# Antibody Fv variants against a thioredoxin family protein from Anaerolinea thermolimosa

Target sequence: MNVKILGSGCASCKSMYNDVTRIVARNGWEVEVEYIQDLEKILAYGVMATPVLVVDEKVAMLGRRGSSKIERVLREAIKMQIS

Starting Fv, numbered sequentially along each chain: VH: QVQLQQSGADLVRPGASVKLSCTASGFSFTQAIIHWVKQRPEQGLEWIGRIIASSGDTKYAPKFQDKATLTADTSSNTAYLQLSSLTSEDTAVYYCGRYEHISSWGQGTTLTVSS VL: DIVMTQSQKLMSTSVGDRVSITCKASQILLGSVAWYQQKPGQSPKPLIYLATKRYTGVPDRFTGSGSGTDFTLTINNVQSDDLADYFCLQYQSVLRTFGAGTKLELK

Computed backbone of the complex, before any changes:
Amino acid sequence: MNVKILGSGCASCKSMYNDVTRIVARNGWEVEVEYIQDLEKILAYGVMATPVLVVDEKVAMLGRRGSSKIERVLREAIKMQIS
Amino acid sequence: QVQLQQSGADLVRPGASVKLSCTASGFSFTQAIIHWVKQRPEQGLEWIGRIIASSGDTKYAPKFQDKATLTADTSSNTAYLQLSSLTSEDTAVYYCGRYEHISSWGQGTTLTVSS
Amino acid sequence: DIVMTQSQKLMSTSVGDRVSITCKASQILLGSVAWYQQKPGQSPKPLIYLATKRYTGVPDRFTGSGSGTDFTLTINNVQSDDLADYFCLQYQSVLRTFGAGTKLELK
């Protein structure tokens, strides 16, 4: 599973990245995490604002949410990958 | 018990190709992301690339784009590193590794390229 | 590519000393830095991930620190078993890059 954080370098963008990396490590999940700051790459996802959480090339979250919400989104994506 | 078991040492001639294997046990290979790392004698570690086992999606370091080919066989839980057009600079130990921070390592495969 | 620079290739120390091994990134990182120990003839052994977090079984005399571009592995109360090569890794980018390594030896 590949996870991207699309971020402009803002505080909430960095916070989403840090929340994701901590959640992945805490759960022992085998997930690739990228931080994407290149504007052309970000715009290719058709989003108007950052941060954005992208899971396997699909937008999964717009704007920073709480870490429990992020964990639920990632856990559901991992569960669907196993099925 | 989680293990990455690599193929045995190999001696090959310049210009040949070789296929090194990394067999996983004790975990779900379909979720695995397998990294490959080169270490020449008395030198540092060089990341070659990674493969996502479920999709076959690959990424390579630019230096290895035309040297290395990564494949995965989910039916045998095995990742492969193929090296082409071998030269003496390909003489190294090759490791497979797991996780984004490469926390699990195979035992390494010594490849010797000699005329 | 993100370059990881370990400026000291060789460090000499004594048992009981405190040693700091540094790694400098060519750009600001958000903390996805790992450290490894490698002894001759062995695979790298993971020590630290997320710049500061120890793997299970790693003694607490090993500490990781740093942010931005500057990252440090500190070994307190060096033991003879700690004499090895040490490498940093950045994994913020899909294209992983290692530092060139720092060899720790006895005076």

All structures and binding effects described here are computational predictions, not experimental measurements.

## Light-chain L50T

With light-chain L50T, the Fv is predicted to bind more weakly than the starting design, which remains the baseline. Leu50 in CDR-L2 rests against Thr21 on a target helix, whereas threonine makes no lasting contact. The smaller, more polar side chain probably covers that surface less well.

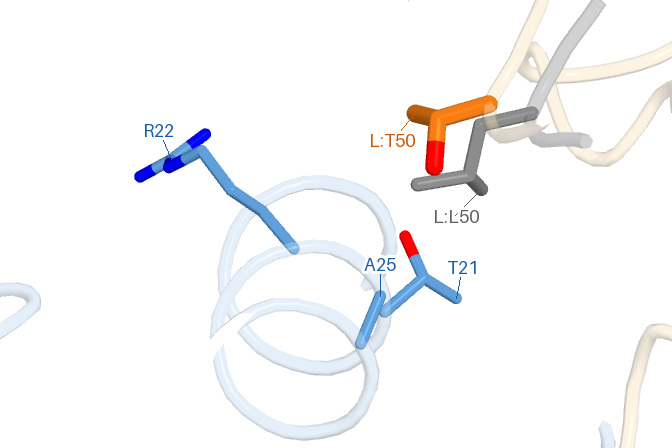
Light-chain L50T near target Thr21, Arg22 and Ala25, with the old side chain gray, the new one orange and target residues blue. In every panel, a dashed line is a polar contact in that particular model; some don't hold up in repeat predictions, and the text doesn't count them.

## Heavy-chain E100F + light-chain G31N

Heavy-chain E100F + light-chain G31N is predicted to bind more tightly and becomes the baseline. In CDR-H3, Glu100 hydrogen-bonds to the backbone of target Val33; phenylalanine trades that bond for nonpolar contact with target Val24 and Ala25. In CDR-L1, Gly31 has no steady partner, but asparagine hydrogen-bonds to target Asn18 and Thr21. Heavy-chain Tyr99 also gains hydrogen bonds to the target backbone, while a few other heavy-chain contacts lapse. Both edits suit their surroundings, and the credit cannot be divided.

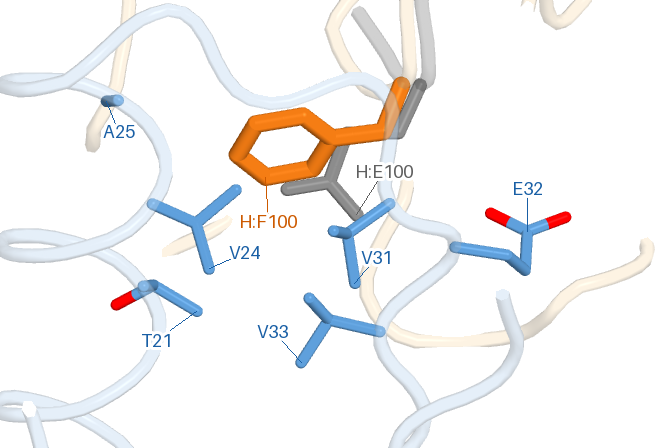
Heavy-chain E100F beside target Val24, Ala25 and Val33.

## Heavy-chain I52E

Heavy-chain I52E is predicted to bind much more weakly and is dropped. Ile52 in CDR-H2 only grazes target Asn2 and Glu32. Glutamate puts a negative charge close to that same Glu32, so repulsion is the likely cause. Even a marginal position can matter once it carries a charge.

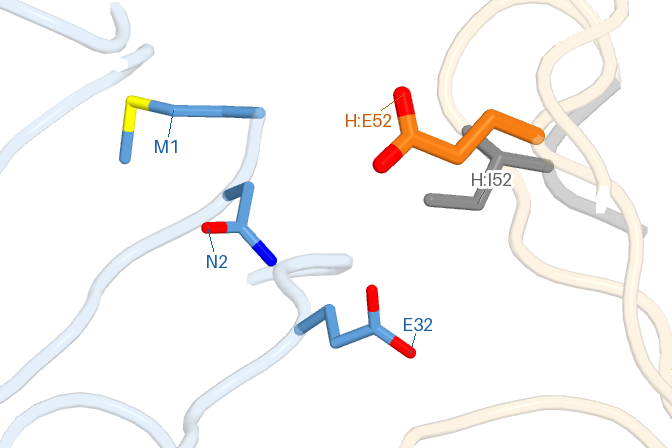
Heavy-chain I52E near target Met1, Asn2 and Glu32.

## Heavy-chain Q31Y + R98Y + Y99R

Predicted binding is weaker with heavy-chain Q31Y + R98Y + Y99R, so the baseline stands. Tyr31 in CDR-H1 improves on glutamine's glancing contacts by hydrogen-bonding to the backbone of target Gln81. In CDR-H3, however, Tyr98 reduces a salt bridge with target Glu30 to a neutral hydrogen bond. Arg99 holds only Gly28 of the target's Gly28–Glu30 loop, which tyrosine spanned. These losses plausibly outweigh the gain.

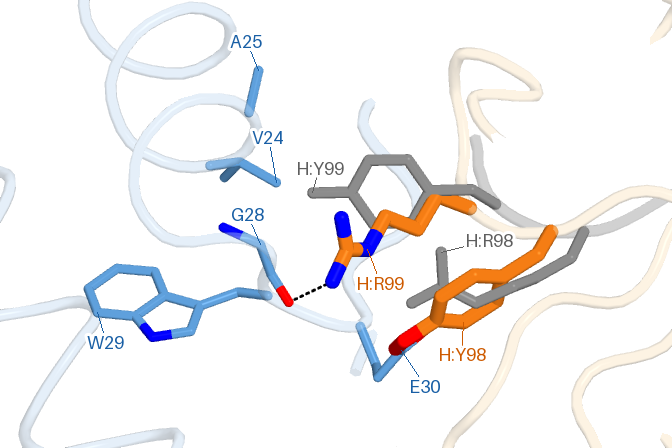
Heavy-chain R98Y + Y99R beside target Gly28, Trp29 and Glu30.

## Heavy-chain R50Y

On its own, heavy-chain R50Y is predicted to bind far more weakly and is set aside. Arg50 in CDR-H2 forms a salt bridge with Glu32 on a target strand. With tyrosine there, the Fv cannot be placed reliably on the target, which suggests that the charge pair is an anchor.

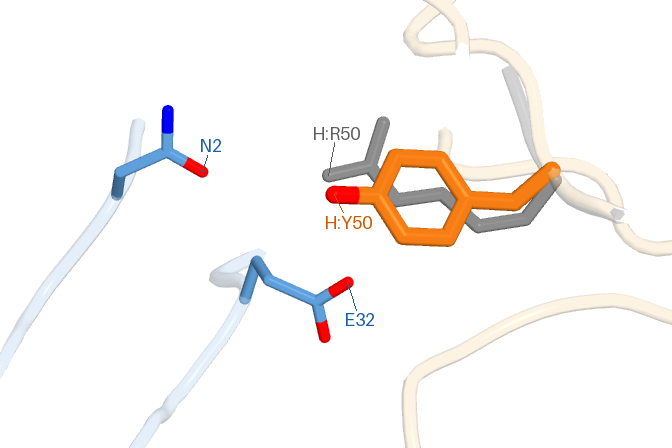
Heavy-chain R50Y, overlaid on the baseline pose, near target Asn2 and Glu32.

## Heavy-chain Q31L

The heavy-chain Q31L variant is predicted to bind more tightly and takes over as the baseline. Gln31 merely brushes target Glu30, Gln81 and Ile82, while leucine settles against Glu30 and Gln81. Those side chains have polar tips but aliphatic stems, which may explain why a nonpolar neighbour suits them.

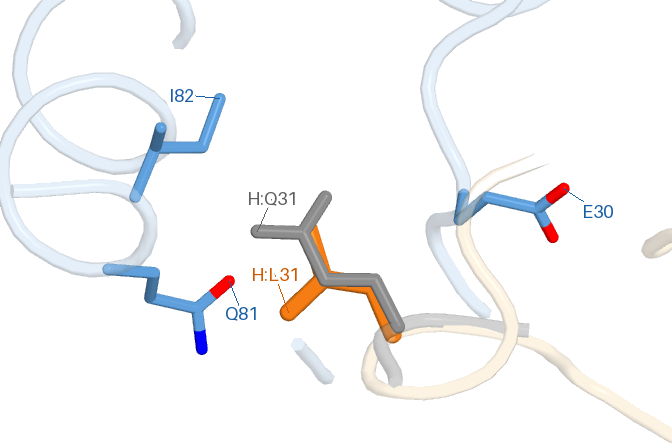
Heavy-chain Q31L with target Glu30, Gln81 and Ile82.

## Heavy-chain I34M + Y99L + F100G

Heavy-chain I34M + Y99L + F100G is predicted to bind about as tightly as the baseline, which is retained. Position 34 in CDR-H1 has no steady target contact either way. Leu99 and Gly100 give up the aromatic residues' hold on the target, but heavy-chain His101 now meets target Val24 and Ala25 and hydrogen-bonds to the Trp29 backbone. CDR-H3 seems able to compensate by rearranging.

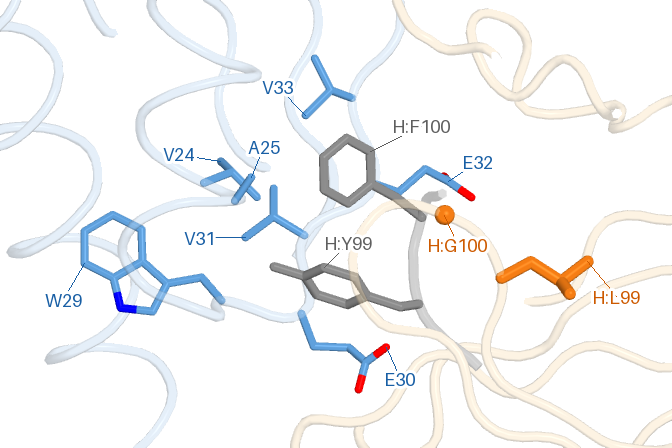
Heavy-chain Y99L + F100G near target Val24, Ala25, Trp29, Glu30 and Val33.

## Heavy-chain R50K + Y99S + light-chain R96Y

Much weaker binding is predicted for heavy-chain R50K + Y99S + light-chain R96Y, and none of it is kept. Lys50 preserves the salt bridge to target Glu32, but Tyr96 in CDR-L3 loses the one that arginine makes to the same residue. Ser99 only skims target Glu30, and heavy-chain Phe100 leaves target Val24 and Ala25. With so much lost, lysine itself cannot be judged.

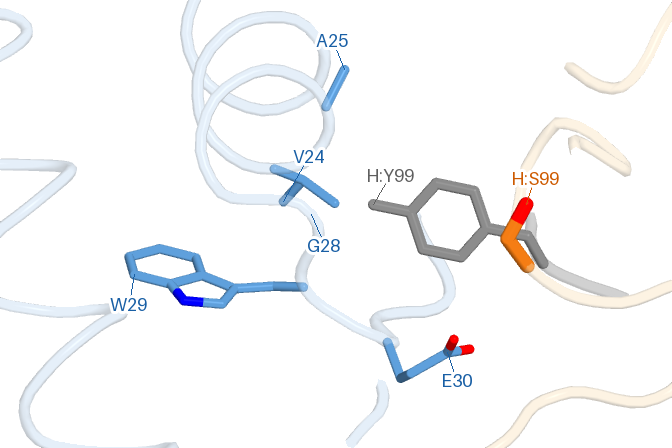
Heavy-chain Y99S beside target Val24, Gly28, Trp29 and Glu30.

## Heavy-chain R50F + I52L + light-chain Q92F

Heavy-chain R50F + I52L + light-chain Q92F is also predicted to bind far more weakly, leaving the baseline unchanged. No dependable pose emerges. Ile52 is peripheral, and Gln92 in CDR-L3 lies against target Tyr35. The likeliest cause is the loss of Arg50's salt bridge to target Glu32, given the result of R50Y alone.

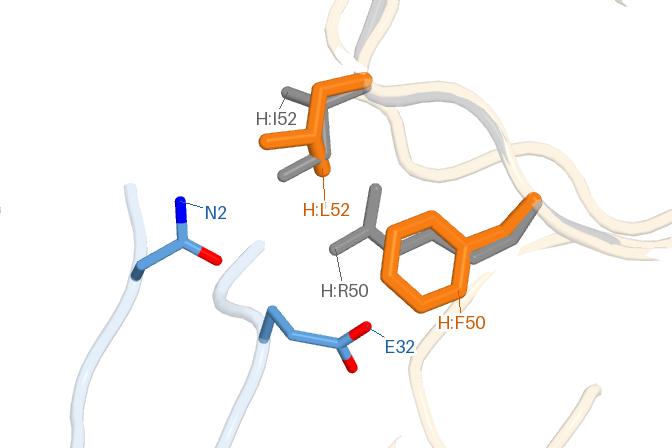
Heavy-chain R50F + I52L, overlaid on the baseline pose, near target Asn2 and Glu32.

## Heavy-chain I33N + R98N + light-chain Q92F

The variant with heavy-chain I33N + R98N + light-chain Q92F is predicted to bind much more weakly and is discarded. In CDR-H1, Asn33 exchanges isoleucine's nonpolar contact with target Val31 and Glu32 for hydrogen bonds. Asn98 keeps a hydrogen bond to target Glu30 but no salt bridge, and heavy-chain Tyr99 loses its bonds to the target backbone. Phe92 adds contact with target Tyr17, apparently too little to compensate.

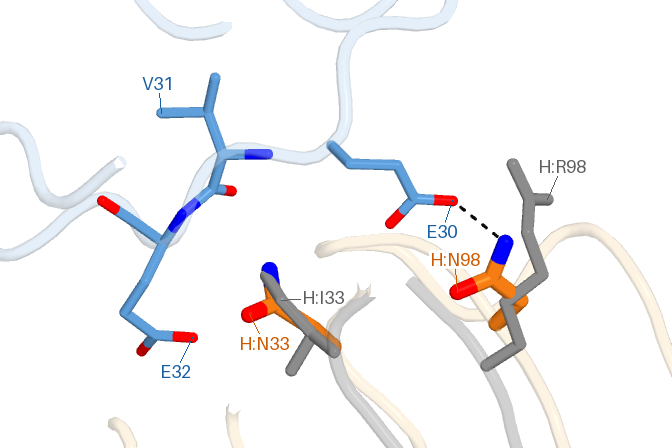
Heavy-chain I33N + R98N along target Glu30, Val31 and Glu32.

## Heavy-chain S54Y + F100D

With heavy-chain S54Y + F100D, predicted binding is far weaker, and the baseline holds. The pose is too uncertain to read. Ser54 in CDR-H2 has no steady contact to lose, whereas Phe100 covers target Thr21, Val24, Ala25 and Val33. A short, charged aspartate is probably a poor match for that largely nonpolar patch, although the edits are not separated here.

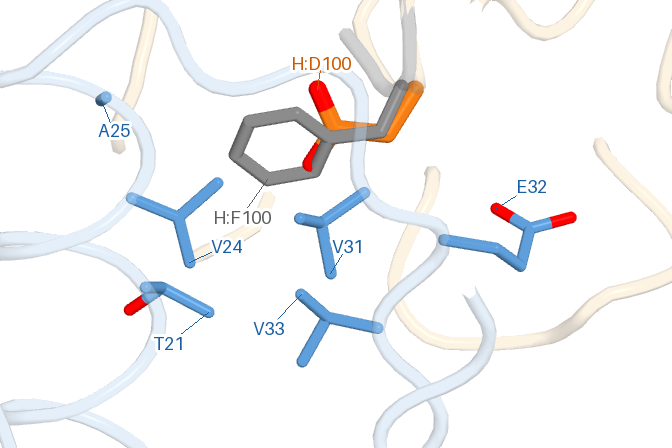
Heavy-chain F100D, overlaid on the baseline pose, near target Thr21, Val24, Ala25 and Val33.

## Heavy-chain Y99E + light-chain V94I + R96V

Heavy-chain Y99E + light-chain V94I + R96V is predicted to bind much more weakly and goes no further. Again there is no reliable pose. In the baseline geometry, Glu99 would bring a like charge toward target Glu30, and Val96 could not pair with target Glu32. Either seems more damaging than slightly enlarging Val94, which touches target Glu34 from CDR-L3.

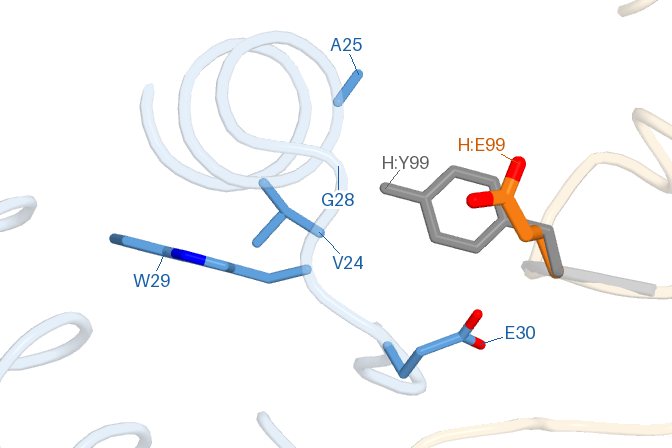
Heavy-chain Y99E, overlaid on the baseline pose, near target Gly28, Trp29 and Glu30.

## Heavy-chain A32V + F100N + light-chain L30M

For heavy-chain A32V + F100N + light-chain L30M, the prediction is far weaker binding, so the baseline stays. In CDR-L1, Met30 keeps leucine's contacts with target Lys14, Tyr17 and Tyr35, and in CDR-H1, Val32 meets target Glu30 more fully than alanine. Asn100 swaps phenylalanine's nonpolar contacts for a hydrogen bond to the target Val33 backbone, while heavy-chain Leu31 and Tyr99 lose contacts. That swap may be costly, but glycine was tolerated at 100 in another combination, so losing the ring is an incomplete explanation.

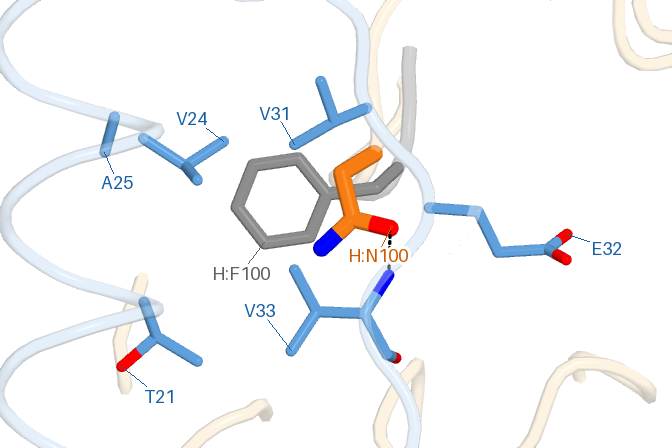
Heavy-chain F100N with target Thr21, Val24, Ala25 and Val33.

## Heavy-chain S54Y + Y99L + light-chain L50V

Heavy-chain S54Y + Y99L + light-chain L50V is predicted to bind more tightly, and all three edits enter the baseline. Tyr54 just reaches target Gln81. Leu99 gives up tyrosine's hydrogen bonds but lies against target Gly28 and Glu30. Heavy-chain Phe100 shifts from target Val24 and Ala25 toward Glu32, and heavy-chain His101 takes up Ala25. Val50 loses target Arg22 but keeps Thr21.

The contacts do not single out a cause of the gain. Valine is about the size of threonine, so polarity may have been the trouble with light-chain L50T. The presence of S54Y here also points toward F100D as the problem in their earlier pairing.

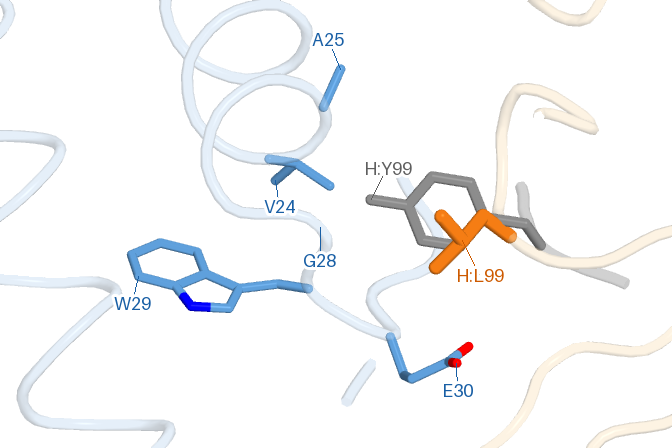
Heavy-chain Y99L beside target Gly28, Trp29 and Glu30.

## Heavy-chain I33K + R98H + light-chain V50Y

Predicted binding becomes much weaker with heavy-chain I33K + R98H + light-chain V50Y, which is not adopted. Without a trustworthy pose, only the baseline contacts offer clues. Lysine replaces an isoleucine fitted along target Glu30 to Glu32, mostly neutral histidine is unlikely to sustain Arg98's salt bridge to target Glu30, and tyrosine may crowd target Thr21.

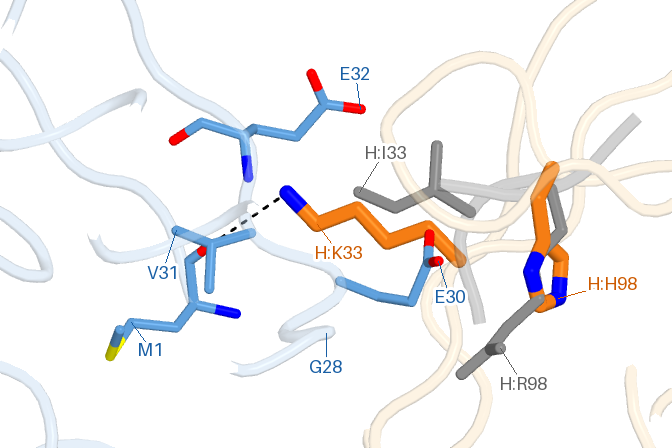
Heavy-chain I33K + R98H near target Glu30, Val31 and Glu32.

## Heavy-chain Y54V + light-chain S32E

Heavy-chain Y54V + light-chain S32E is predicted to bind far more weakly, and the baseline is kept. The Fv finds no convincing placement. Tyr54 has only a slight contact with target Gln81, but Ser32 in CDR-L1 sits against target Tyr17 and hydrogen-bonds to it. A longer, charged glutamate may not fit there, making it the stronger suspect.

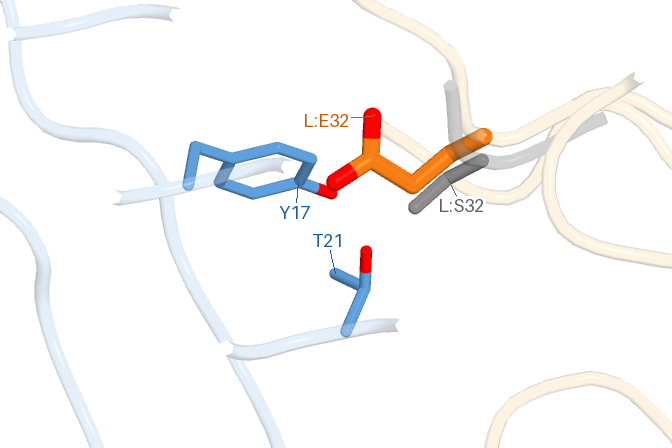
Light-chain S32E, overlaid on the baseline pose, near target Tyr17 and Thr21.

## Heavy-chain A32G + light-chain K53Q + Q92E

The heavy-chain A32G + light-chain K53Q + Q92E variant is predicted to bind much more weakly and is rejected. Locally, little changes: Gly32 still grazes target Glu30, Gln53 in CDR-L2 loses a faint contact with target Arg22, and Glu92 touches the target only lightly. Elsewhere, heavy-chain Leu31 and Leu99 lose their hold on the target loop as His101 and Ile102 of that chain gain contacts. Added negative charge near target Glu34 may contribute, but the contacts do not clearly explain so large a drop.

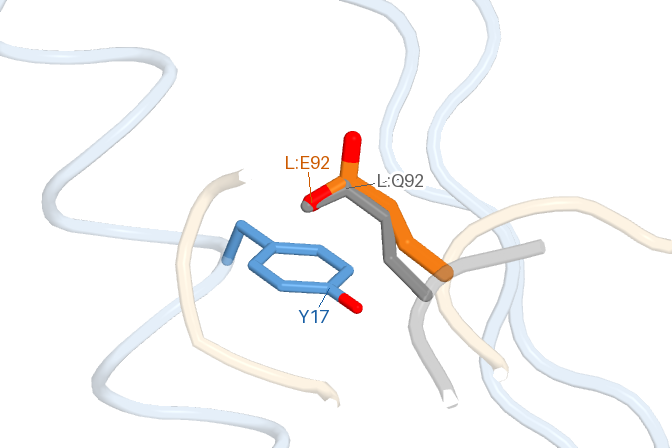
Light-chain Q92E near target Tyr17.

## The resulting design and what the target wants

The best design carries heavy-chain Q31L + S54Y + Y99L + E100F and light-chain G31N + L50V. It is predicted to bind much more tightly than the starting Fv, with a confidently modelled interface.

Its sequence: VH: QVQLQQSGADLVRPGASVKLSCTASGFSFTLAIIHWVKQRPEQGLEWIGRIIAYSGDTKYAPKFQDKATLTADTSSNTAYLQLSSLTSEDTAVYYCGRLFHISSWGQGTTLTVSS VL: DIVMTQSQKLMSTSVGDRVSITCKASQILLNSVAWYQQKPGQSPKPLIYVATKRYTGVPDRFTGSGSGTDFTLTINNVQSDDLADYFCLQYQSVLRTFGAGTKLELK

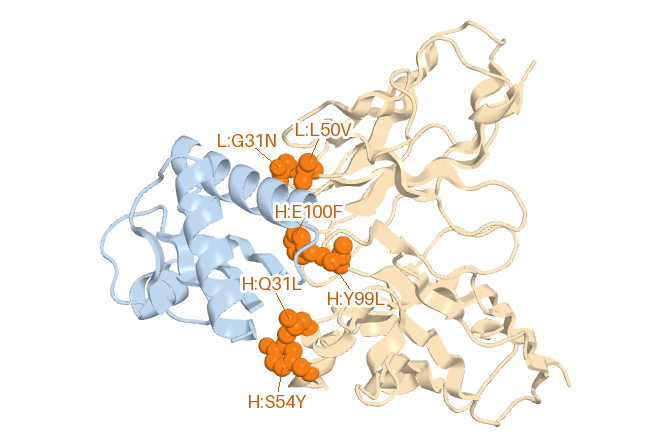
The whole final complex, with the target pale blue, the Fv pale orange and side chains that differ from the start as orange spheres.

The predictions favor positive charge opposite the target's Glu32 and Glu30, supplied by heavy-chain Arg50 and Arg98. Every variant that replaces either, or light-chain Arg96, is predicted to bind more weakly, though only Arg50 is tested alone.

Around these salt bridges, they favor nonpolar side chains: heavy-chain Leu31 and Leu99 against the target loop at Glu30, and Ile33 and Phe100 along the adjoining strand. Leu31 is the only improvement shown in isolation, and positions 99 and 100 allow more than one arrangement.

Along the target helix, the favored light chain has small hydrogen-bonding residues, Asn31 facing target Asn18 and Thr21, and Ser32 facing target Tyr17. Light-chain Leu30 and framework Tyr49 add surface contact, and light-chain position 50 does best with an aliphatic residue against target Thr21.

The predictions argue against acidic side chains near the target's glutamates, most clearly at heavy-chain 52. They also disfavor trading salt bridges for neutral hydrogen bonds and, less certainly, placing polar or charged residues at heavy-chain 33 and 100 or a long acidic one at light-chain 32.